# Reshaping a nanobody against a BrnT family toxin

Our starting design was a nanobody of 126 residues, lying against the strands of a bacterial BrnT family toxin.

Target sequence: MRCTFEWDEKKNLTNQKKHGISFEEAQYAFADKKKIILFDLIHSKSEKRYFCITQIKRGIITVRFTYRTKKLRIFGAAFWRAGRKKYLVR

Starting nanobody: QVQLQESGGGLVQAGGSLRLSCAASERSLGVPAYGWFRQGPGKEREFAAAIDDVFRDTYYADSVKGRFTISRDNDKNTVYLQMNSLKPDDTAVYYCAASLILSPVLFGRAGFYAYWGQGTQVTVSS

Predicted complex (target, then binder):
Amino acid sequence: MRCTFEWDEKKNLTNQKKHGISFEEAQYAFADKKKIILFDLIHSKSEKRYFCITQIKRGIITVRFTYRTKKLRIFGAAFWRAGRKKYLVR
Amino acid sequence: QVQLQESGGGLVQAGGSLRLSCAASERSLGVPAYGWFRQGPGKEREFAAAIDDVFRDTYYADSVKGRFTISRDNDKNTVYLQMNSLKPDDTAVYYCAASLILSPVLFGRAGFYAYWGQGTQVTVSS
Repeated sequence: MRCTFEWDEKKNLTNQKKHGISFEEAQYAFADKKKIILFDLIHSKSEKRYFCITQIKRGIITVRFTYRTKKLRIFGAAFWRAGRKKYLVR
Repeated sequence: QVQLQESGGGLVQAGGSLRLSCAASERSLGVPAYGWFRQGPGKEREFAAAIDDVFRDTYYADSVKGRFTISRDNDKNTVYLQMNSLKPDDTAVYYCAASLILSPVLFGRAGFYAYWGQGTQVTVSS
């Protein structure tokens, strides 16, 4: 992946407390060749937002991100039951 | 719904060039993946090229690498296939396709794409 990963560190800490997933862990999951990227139609207004459904050691996670000019900004990562299903049943 | 319309097909001499266009509907969908497939006489539909509209990565079948270039024009909601050094074996109906899902390992599979154009005929004569 030829991009710079970025995030708000306060959101990273909140995400770890709430979901047990760090954004450092989420960024490495983008190397998963079996990842699935979906457009977030509901939340894409002035900027395009996406879900990346990807595998880590502890299971299948869904990462919320934006991407622009080779900067990939992570703003959420969690276990998403519907996302796990999409990843496994394709 | 995404609607796709191909244009730019026609008759061309071997060694020549054509540029195919695929106009997508004017809806502001964040469609992340577009592809071109082709079906020659008596053959199965086969993958030609795809573009990842998120990272702008491109993918090509081995049979067209170095000769075909897929590109995207966001201002006109259009996907292009520039075809150079055409051969008689490139004769086919060319289809534009789109998917709401982006997966690097699935771009070559027709079943990955939910939306399809009507096709445009390309005929390469010797």

Residues are numbered sequentially along each chain, without an antibody scheme. In the nanobody's CDR2 loop, Val54 rested on the target's Tyr50, and Phe55 on its Ile37, Phe65, Tyr67 and Leu72. In CDR3, Leu102 paired backbones with target Ile37, Ile101 lay against target Leu38, and residues 103 to 105 reached the target's Lys35 and Lys33.

Every structure and binding outcome here was computed, not measured. Each step changed the best nanobody so far, which I will call the template.

## 1. Pro32→Val

We began in CDR1, where Pro32 only grazed target Ile37. Pro32→Val greatly strengthened predicted binding. The valine packed against target Tyr50, plausibly because a branched side chain and a freer backbone suited that aromatic surface. This became the template.

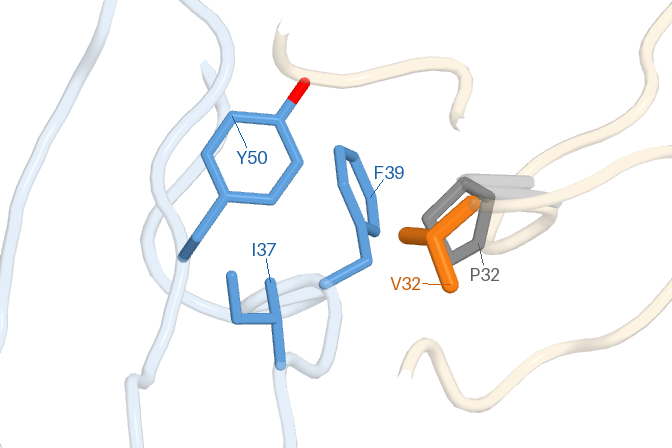
Pro32→Val near target Ile37, Phe39 and Tyr50, with the old side chain gray, the new one orange and target residues blue. Throughout, dashed lines are the polar contacts of just the one model drawn; only those that persist from model to model count as bonds in the text.

## 2. Val105→Lys

Val105, in CDR3, lay against target Lys33 and Lys34. As a variant of the template, Val105→Lys was a weaker predicted binder. The lysine kept only the Lys33 contact, and positive charge was probably unwelcome among the target's lysines.

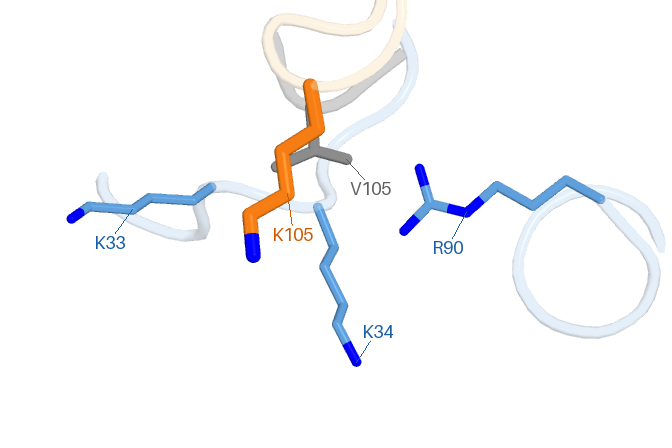
Val105→Lys beside target Lys33, Lys34 and Arg90.

## 3. Leu29→Arg

Leu29, in CDR1, just brushed target Leu41. Predicted affinity following Leu29→Arg turned out essentially unchanged. The arginine met target Phe39 and Ser44 and hydrogen-bonded to the backbone of Ser44 and Lys45. Perhaps the cost of immobilizing it offset those gains. Leucine stayed.

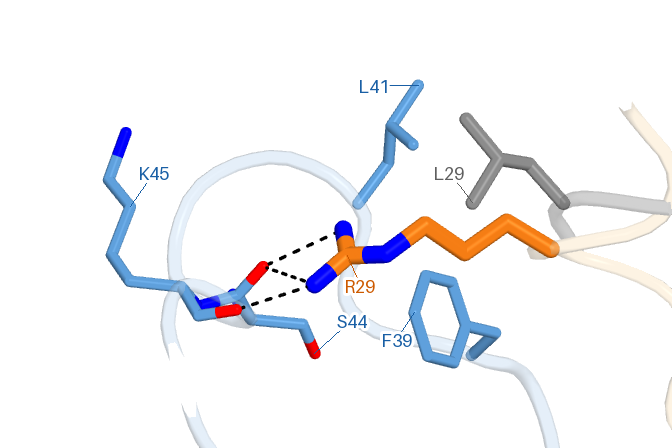
Leu29→Arg with target Phe39, Leu41, Ser44 and Lys45.

## 4. Val105→Ala

We returned to Val105, on target Lys33 and Lys34. Relative to the template, Val105→Ala made the modelled interaction neither stronger nor weaker. Alanine hardly reached Lys33, suggesting that this packing mattered little and that charge had been lysine's problem. Valine stayed.

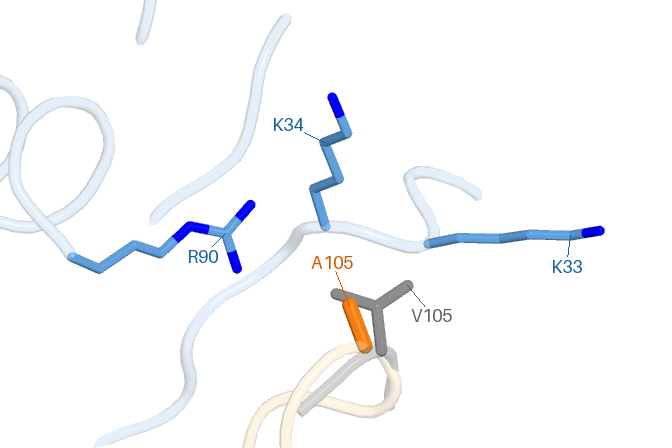
Val105→Ala beside target Lys33, Lys34 and Arg90.

## 5. Asp53→Ser/Phe55→Tyr

In CDR2, Asp53 skimmed target Tyr50, while Phe55 sat among target Ile37, Phe65, Tyr67 and Leu72. With Asp53→Ser/Phe55→Tyr, predicted affinity worsened sharply. Serine still skimmed Tyr50, but tyrosine left Phe65 and Leu72 and picked up target Met1. Its hydroxyl may have suited this greasy patch poorly, though either change could be responsible.

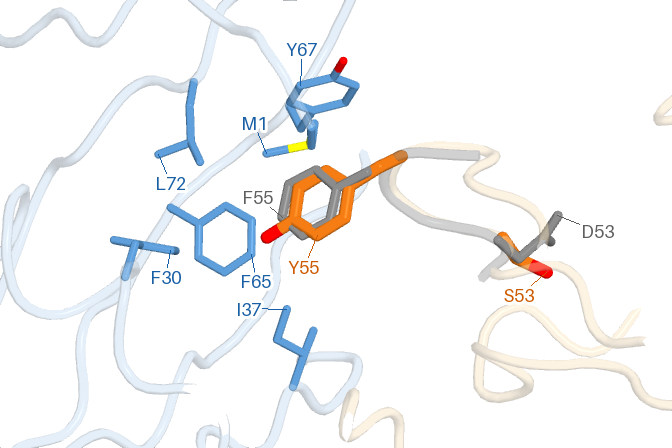
Asp53→Ser/Phe55→Tyr with target Met1, Ile37, Phe65, Tyr67 and Leu72.

## 6. Asp53→Pro

Next came Asp53 alone, with its light touch on target Tyr50. Asp53→Pro weakened predicted binding. Proline made no lasting contact, and neighboring Val54 lost its packing on target Phe65, so the rigid ring may have distorted CDR2.

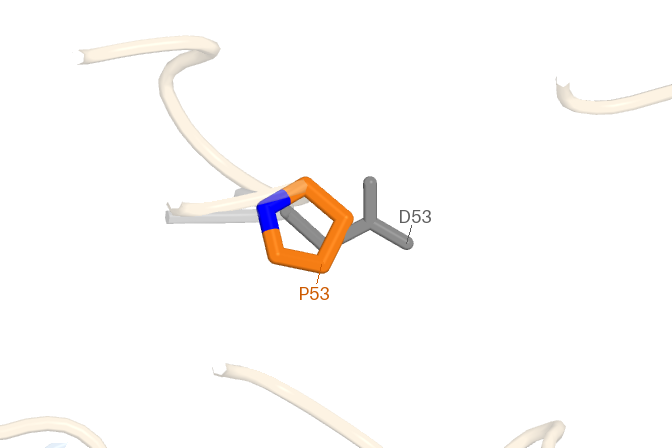
Asp53→Pro, with no target residue close enough to draw.

## 7. Leu29→Arg/Pro104→Val

Leu29 still brushed target Leu41, and CDR3's Pro104 rested on target Lys35. Leu29→Arg/Pro104→Val was a stronger predicted binder than the template.

Arginine repeated its earlier contacts, while Val104 had no stable partner. The nanobody's Ile101 gained target Ile36, and Ser103 gave up its hydrogen bond to target Lys35. Since arginine alone had been neutral, removing the proline probably helped CDR3 resettle, by itself or in concert with Arg29. Both changes entered the template.

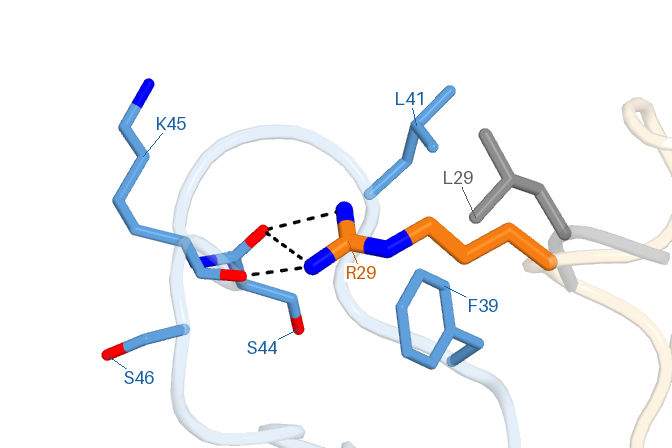
Leu29→Arg with target Phe39, Leu41, Ser44 and Lys45.

## 8. Ile101→Leu

Ile101 now lay on target Ile36 and Leu38. Computed affinity following Ile101→Leu turned out about the same. Leucine kept both contacts, so either aliphatic shape apparently served. Isoleucine stayed.

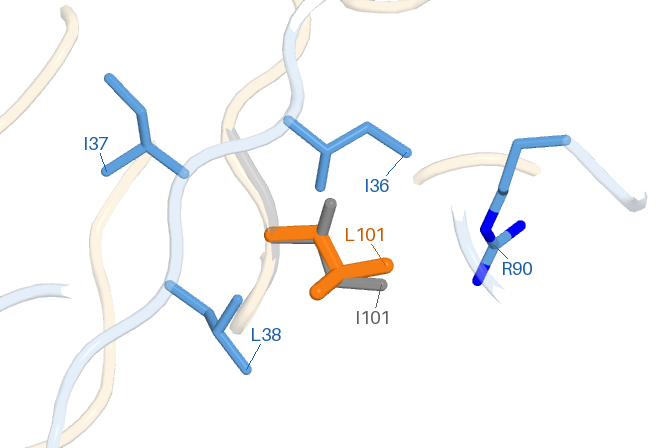
Ile101→Leu with target Ile36, Ile37, Leu38 and Arg90.

## 9. Val54→Ala

Val54, in CDR2, pressed on target Tyr50. Relative to the template, Val54→Ala made the predicted interaction much weaker.

Alanine still met Tyr50, but the nanobody's Ile101 lost target Ile36. Target Lys48 gained a salt bridge with the nanobody's Asp53, yet also came near its like-charged Arg72. Losing valine's bulk may have shifted the whole fit.

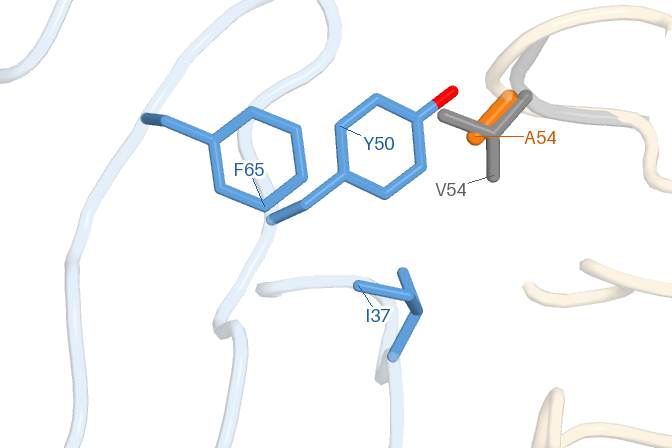
Val54→Ala with target Ile37, Tyr50 and Phe65.

## 10. Ala33→Leu/Arg56→Gly/Phe107→Val

Ala33, Arg56 and Phe107, one in each CDR, had no persistent contact with the target. With Ala33→Leu/Arg56→Gly/Phe107→Val, predicted affinity improved.

The replacements made none either, but Asp53 formed a salt bridge with target Lys48, and Val54 gained target Ile37. The effect was presumably indirect, through loop shape or charge, and no single change can take the credit. All three joined the template.

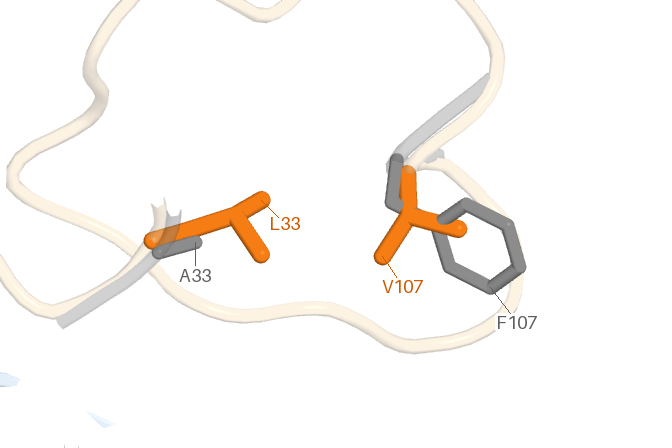
Ala33→Leu and Phe107→Val, with no target residue close enough to draw.

## 11. Phe55→Arg/Ser103→Ala

By now Phe55 nestled against target Met1, Ile37, Phe65 and Tyr67, and Ser103 hydrogen-bonded to target Arg90. Phe55→Arg/Ser103→Ala weakened predicted binding.

Arginine left Ile37 and Phe65, reaching target Cys3 and the backbone of Arg2. Alanine could not keep serine's hydrogen bond, and Val54 also lost Ile37. Both the lost packing and the lost bond may have contributed.

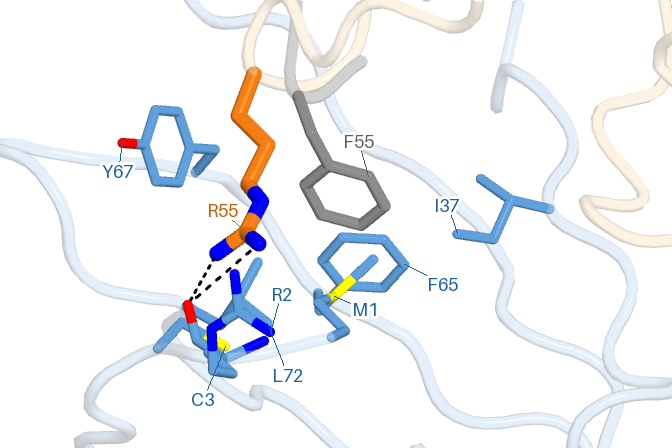
Phe55→Arg with target Met1, Arg2, Cys3, Ile37, Phe65 and Tyr67.

## 12. Ile101→Phe/Leu102→Phe/Ser103→Trp

Along CDR3, Ile101 touched target Ile36 and Leu38, Leu102 paired with target Ile37, and Ser103 bonded to target Arg90. Ile101→Phe/Leu102→Phe/Ser103→Trp was a far weaker predicted binder than the template.

The backbone pairing survived, but Phe101 lost Leu38, and Trp103 lay on target Lys34 and Arg90 without the hydrogen bond. Three aromatics together were probably too bulky here.

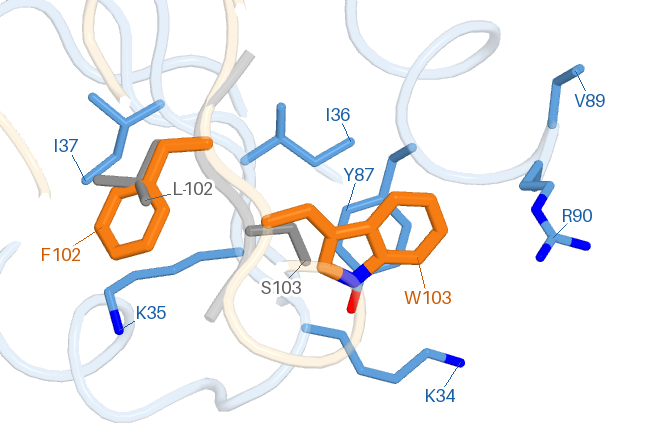
Leu102→Phe and Ser103→Trp with target Lys34, Ile36, Ile37 and Arg90.

## 13. Arg29→Phe/Val54→Leu/Phe55→Met

Arg29 held the target's Phe39, Ser44 and Lys45, while Val54 and Phe55 covered the patch around its Ile37 and Phe65. Predicted affinity following Arg29→Phe/Val54→Leu/Phe55→Met turned out far lower.

Phe29 touched only target Leu41. Leu54 added target Tyr67, but Met55 left Ile37 and Phe65, and Ile101 lost target Ile36. Hydrophobicity alone apparently could not replace the original fit, though the changes cannot be separated.

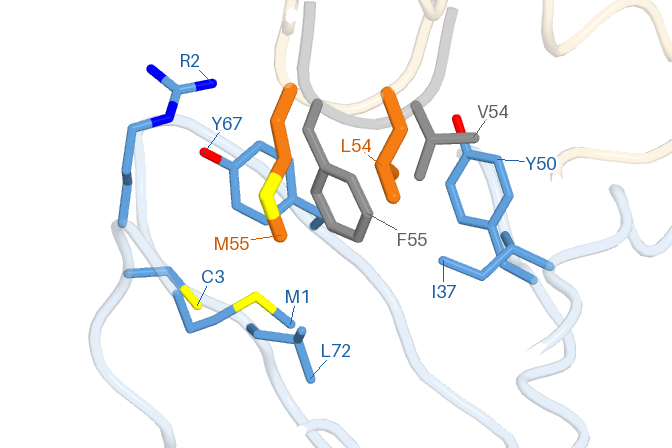
Val54→Leu and Phe55→Met with target Met1, Cys3, Ile37, Tyr50 and Tyr67.

## 14. Val54→Asp/Leu102→Tyr

Val54 sat on target Ile37, Tyr50 and Phe65, and Leu102 also leaned on Ile37. Relative to the template, Val54→Asp/Leu102→Tyr made the predicted interaction far weaker. No reliable bound arrangement emerged, so new contacts could not be read. Burying a charge in that hydrophobic patch is a plausible cause, but the tyrosine may share the blame.

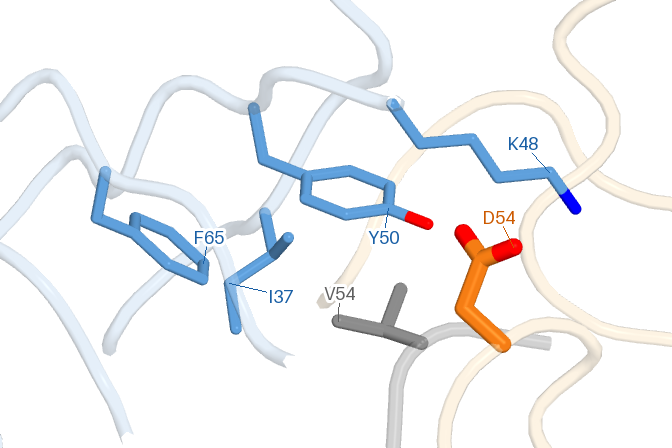
Val54→Asp with target Ile37, Lys48, Tyr50 and Phe65, the variant overlaid on the template's pose.

## 15. Val54→Phe/Ser103→Gln

Val54 occupied that same patch, and Ser103 held target Arg90. With Val54→Phe/Ser103→Gln, computed affinity worsened greatly.

Phe54 added packing and a backbone hydrogen bond with target Tyr67, while Gln103 traded Arg90 for target Ile36. Elsewhere, the nanobody's Val32, Asp53 and Phe55 lost target Phe39, Lys48 and Ile37, respectively. The larger side chains seemed to displace the nanobody, outweighing its new contacts.

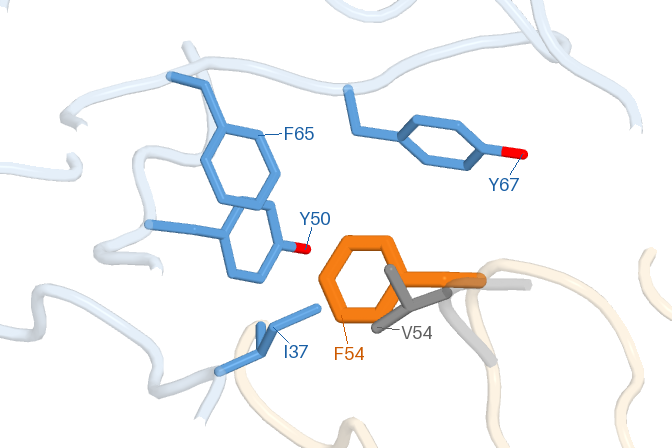
Val54→Phe with target Ile37, Tyr50, Phe65 and Tyr67, the template overlaid on the new pose.

## 16. Gly30→Asn/Asp57→Glu

At the margins, CDR1's Gly30 grazed target Phe39, and CDR2's Asp57 grazed target Met1. Gly30→Asn/Asp57→Glu left predicted binding roughly unchanged. Asparagine settled on Phe39 and glutamate found no regular partner, suggesting that these edge contacts mattered little. Neither change was kept.

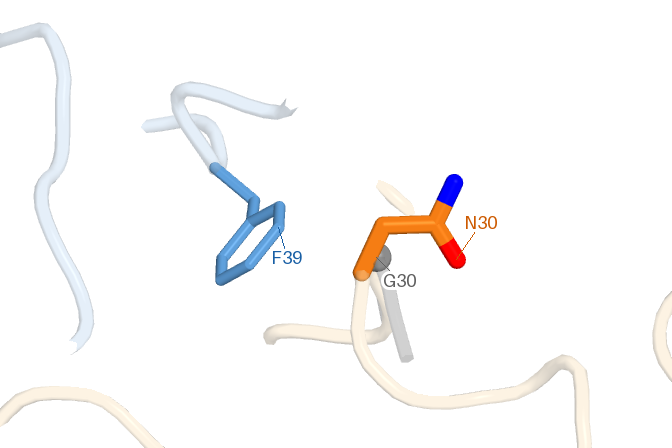
Gly30→Asn beside target Phe39.

## 17. Leu33→Gly/Val54→Ile/Gly108→Ser

Leu33 and Gly108 had no lasting target contacts, whereas Val54 met target Ile37, Tyr50 and Phe65. Leu33→Gly/Val54→Ile/Gly108→Ser was a weaker predicted binder than the template.

Isoleucine exchanged Phe65 for target Tyr67, and Gly33 and Ser108 stayed clear of the target. Arg29 lost its packing and its bond to target Lys45. Glycine may have loosened CDR1, although no change was isolated.

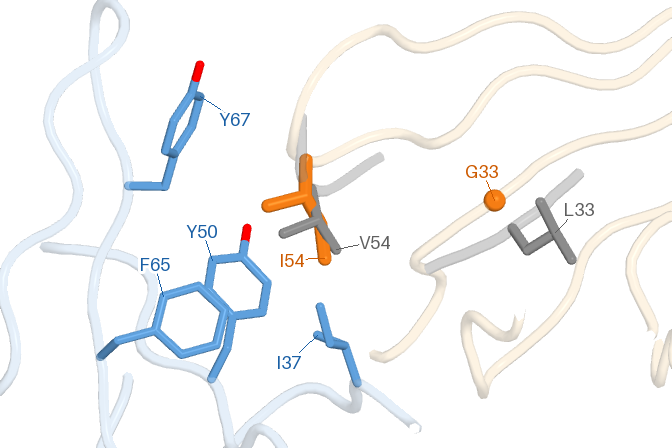
Leu33→Gly and Val54→Ile with target Ile37, Tyr50, Phe65 and Tyr67.

## 18. Ser103→His

Ser103 was hydrogen-bonded to target Arg90. Predicted affinity following Ser103→His turned out lower. Histidine kept that bond and packed on Arg90 and target Ile36, but the nanobody's Ile101 lost Ile36. The ring probably crowded its neighbor out.

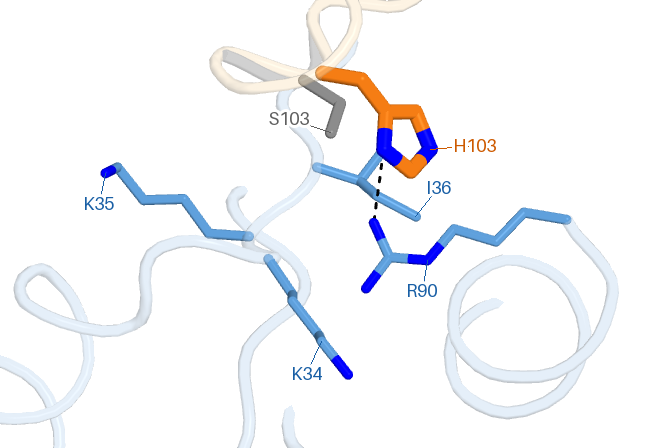
Ser103→His with target Lys34, Lys35, Ile36 and Arg90.

## What this target wants

The best design was the template from step 10, carrying Leu29→Arg/Pro32→Val/Ala33→Leu/Arg56→Gly/Pro104→Val/Phe107→Val. Its predicted binding was far stronger than at the start, and its interface was modelled with confidence.

Final nanobody: QVQLQESGGGLVQAGGSLRLSCAASERSRGVVLYGWFRQGPGKEREFAAAIDDVFGDTYYADSVKGRFTISRDNDKNTVYLQMNSLKPDDTAVYYCAASLILSVVLVGRAGFYAYWGQGTQVTVSS

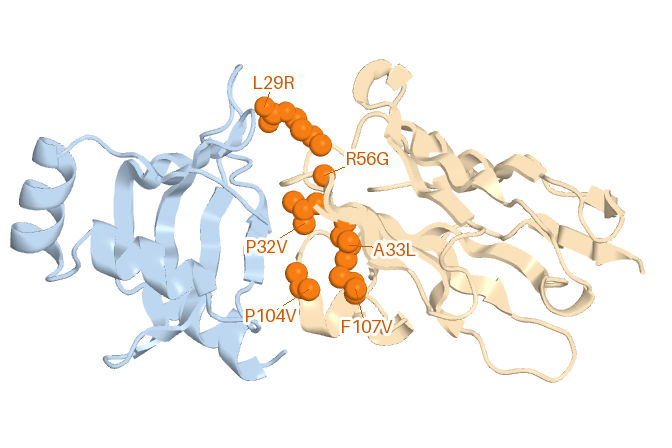
The final complex, with the target pale blue, the nanobody pale orange and side chains that differ from the start as orange spheres.

The predictions favored a close hydrophobic fit in CDR2: valine at 54 on target Ile37, Tyr50 and Phe65, and phenylalanine at 55 on target Met1, Ile37, Phe65 and Tyr67. Every variant replacing either fared worse, though most carried other changes too. Beside them, Asp53 paired with target Lys48.

In CDR3, they favored isoleucine or leucine at 101 on target Ile36 and Leu38, Leu102 pairing backbones with target Ile37, and a small, polar serine at 103 for target Arg90. In CDR1, they preferred valine to proline at 32, where it ended on target Phe39. Arg29 gripped the target's Ser44 and Lys45 backbone, but was part of a gain only alongside Val104.

They disfavored proline at 53, shrinking Val54, bulk at 103 and positive charge at 105. Extra contacts often brought no predicted benefit, so the modelling favored changes that let this central fit hold, including some that never steadily touched the target.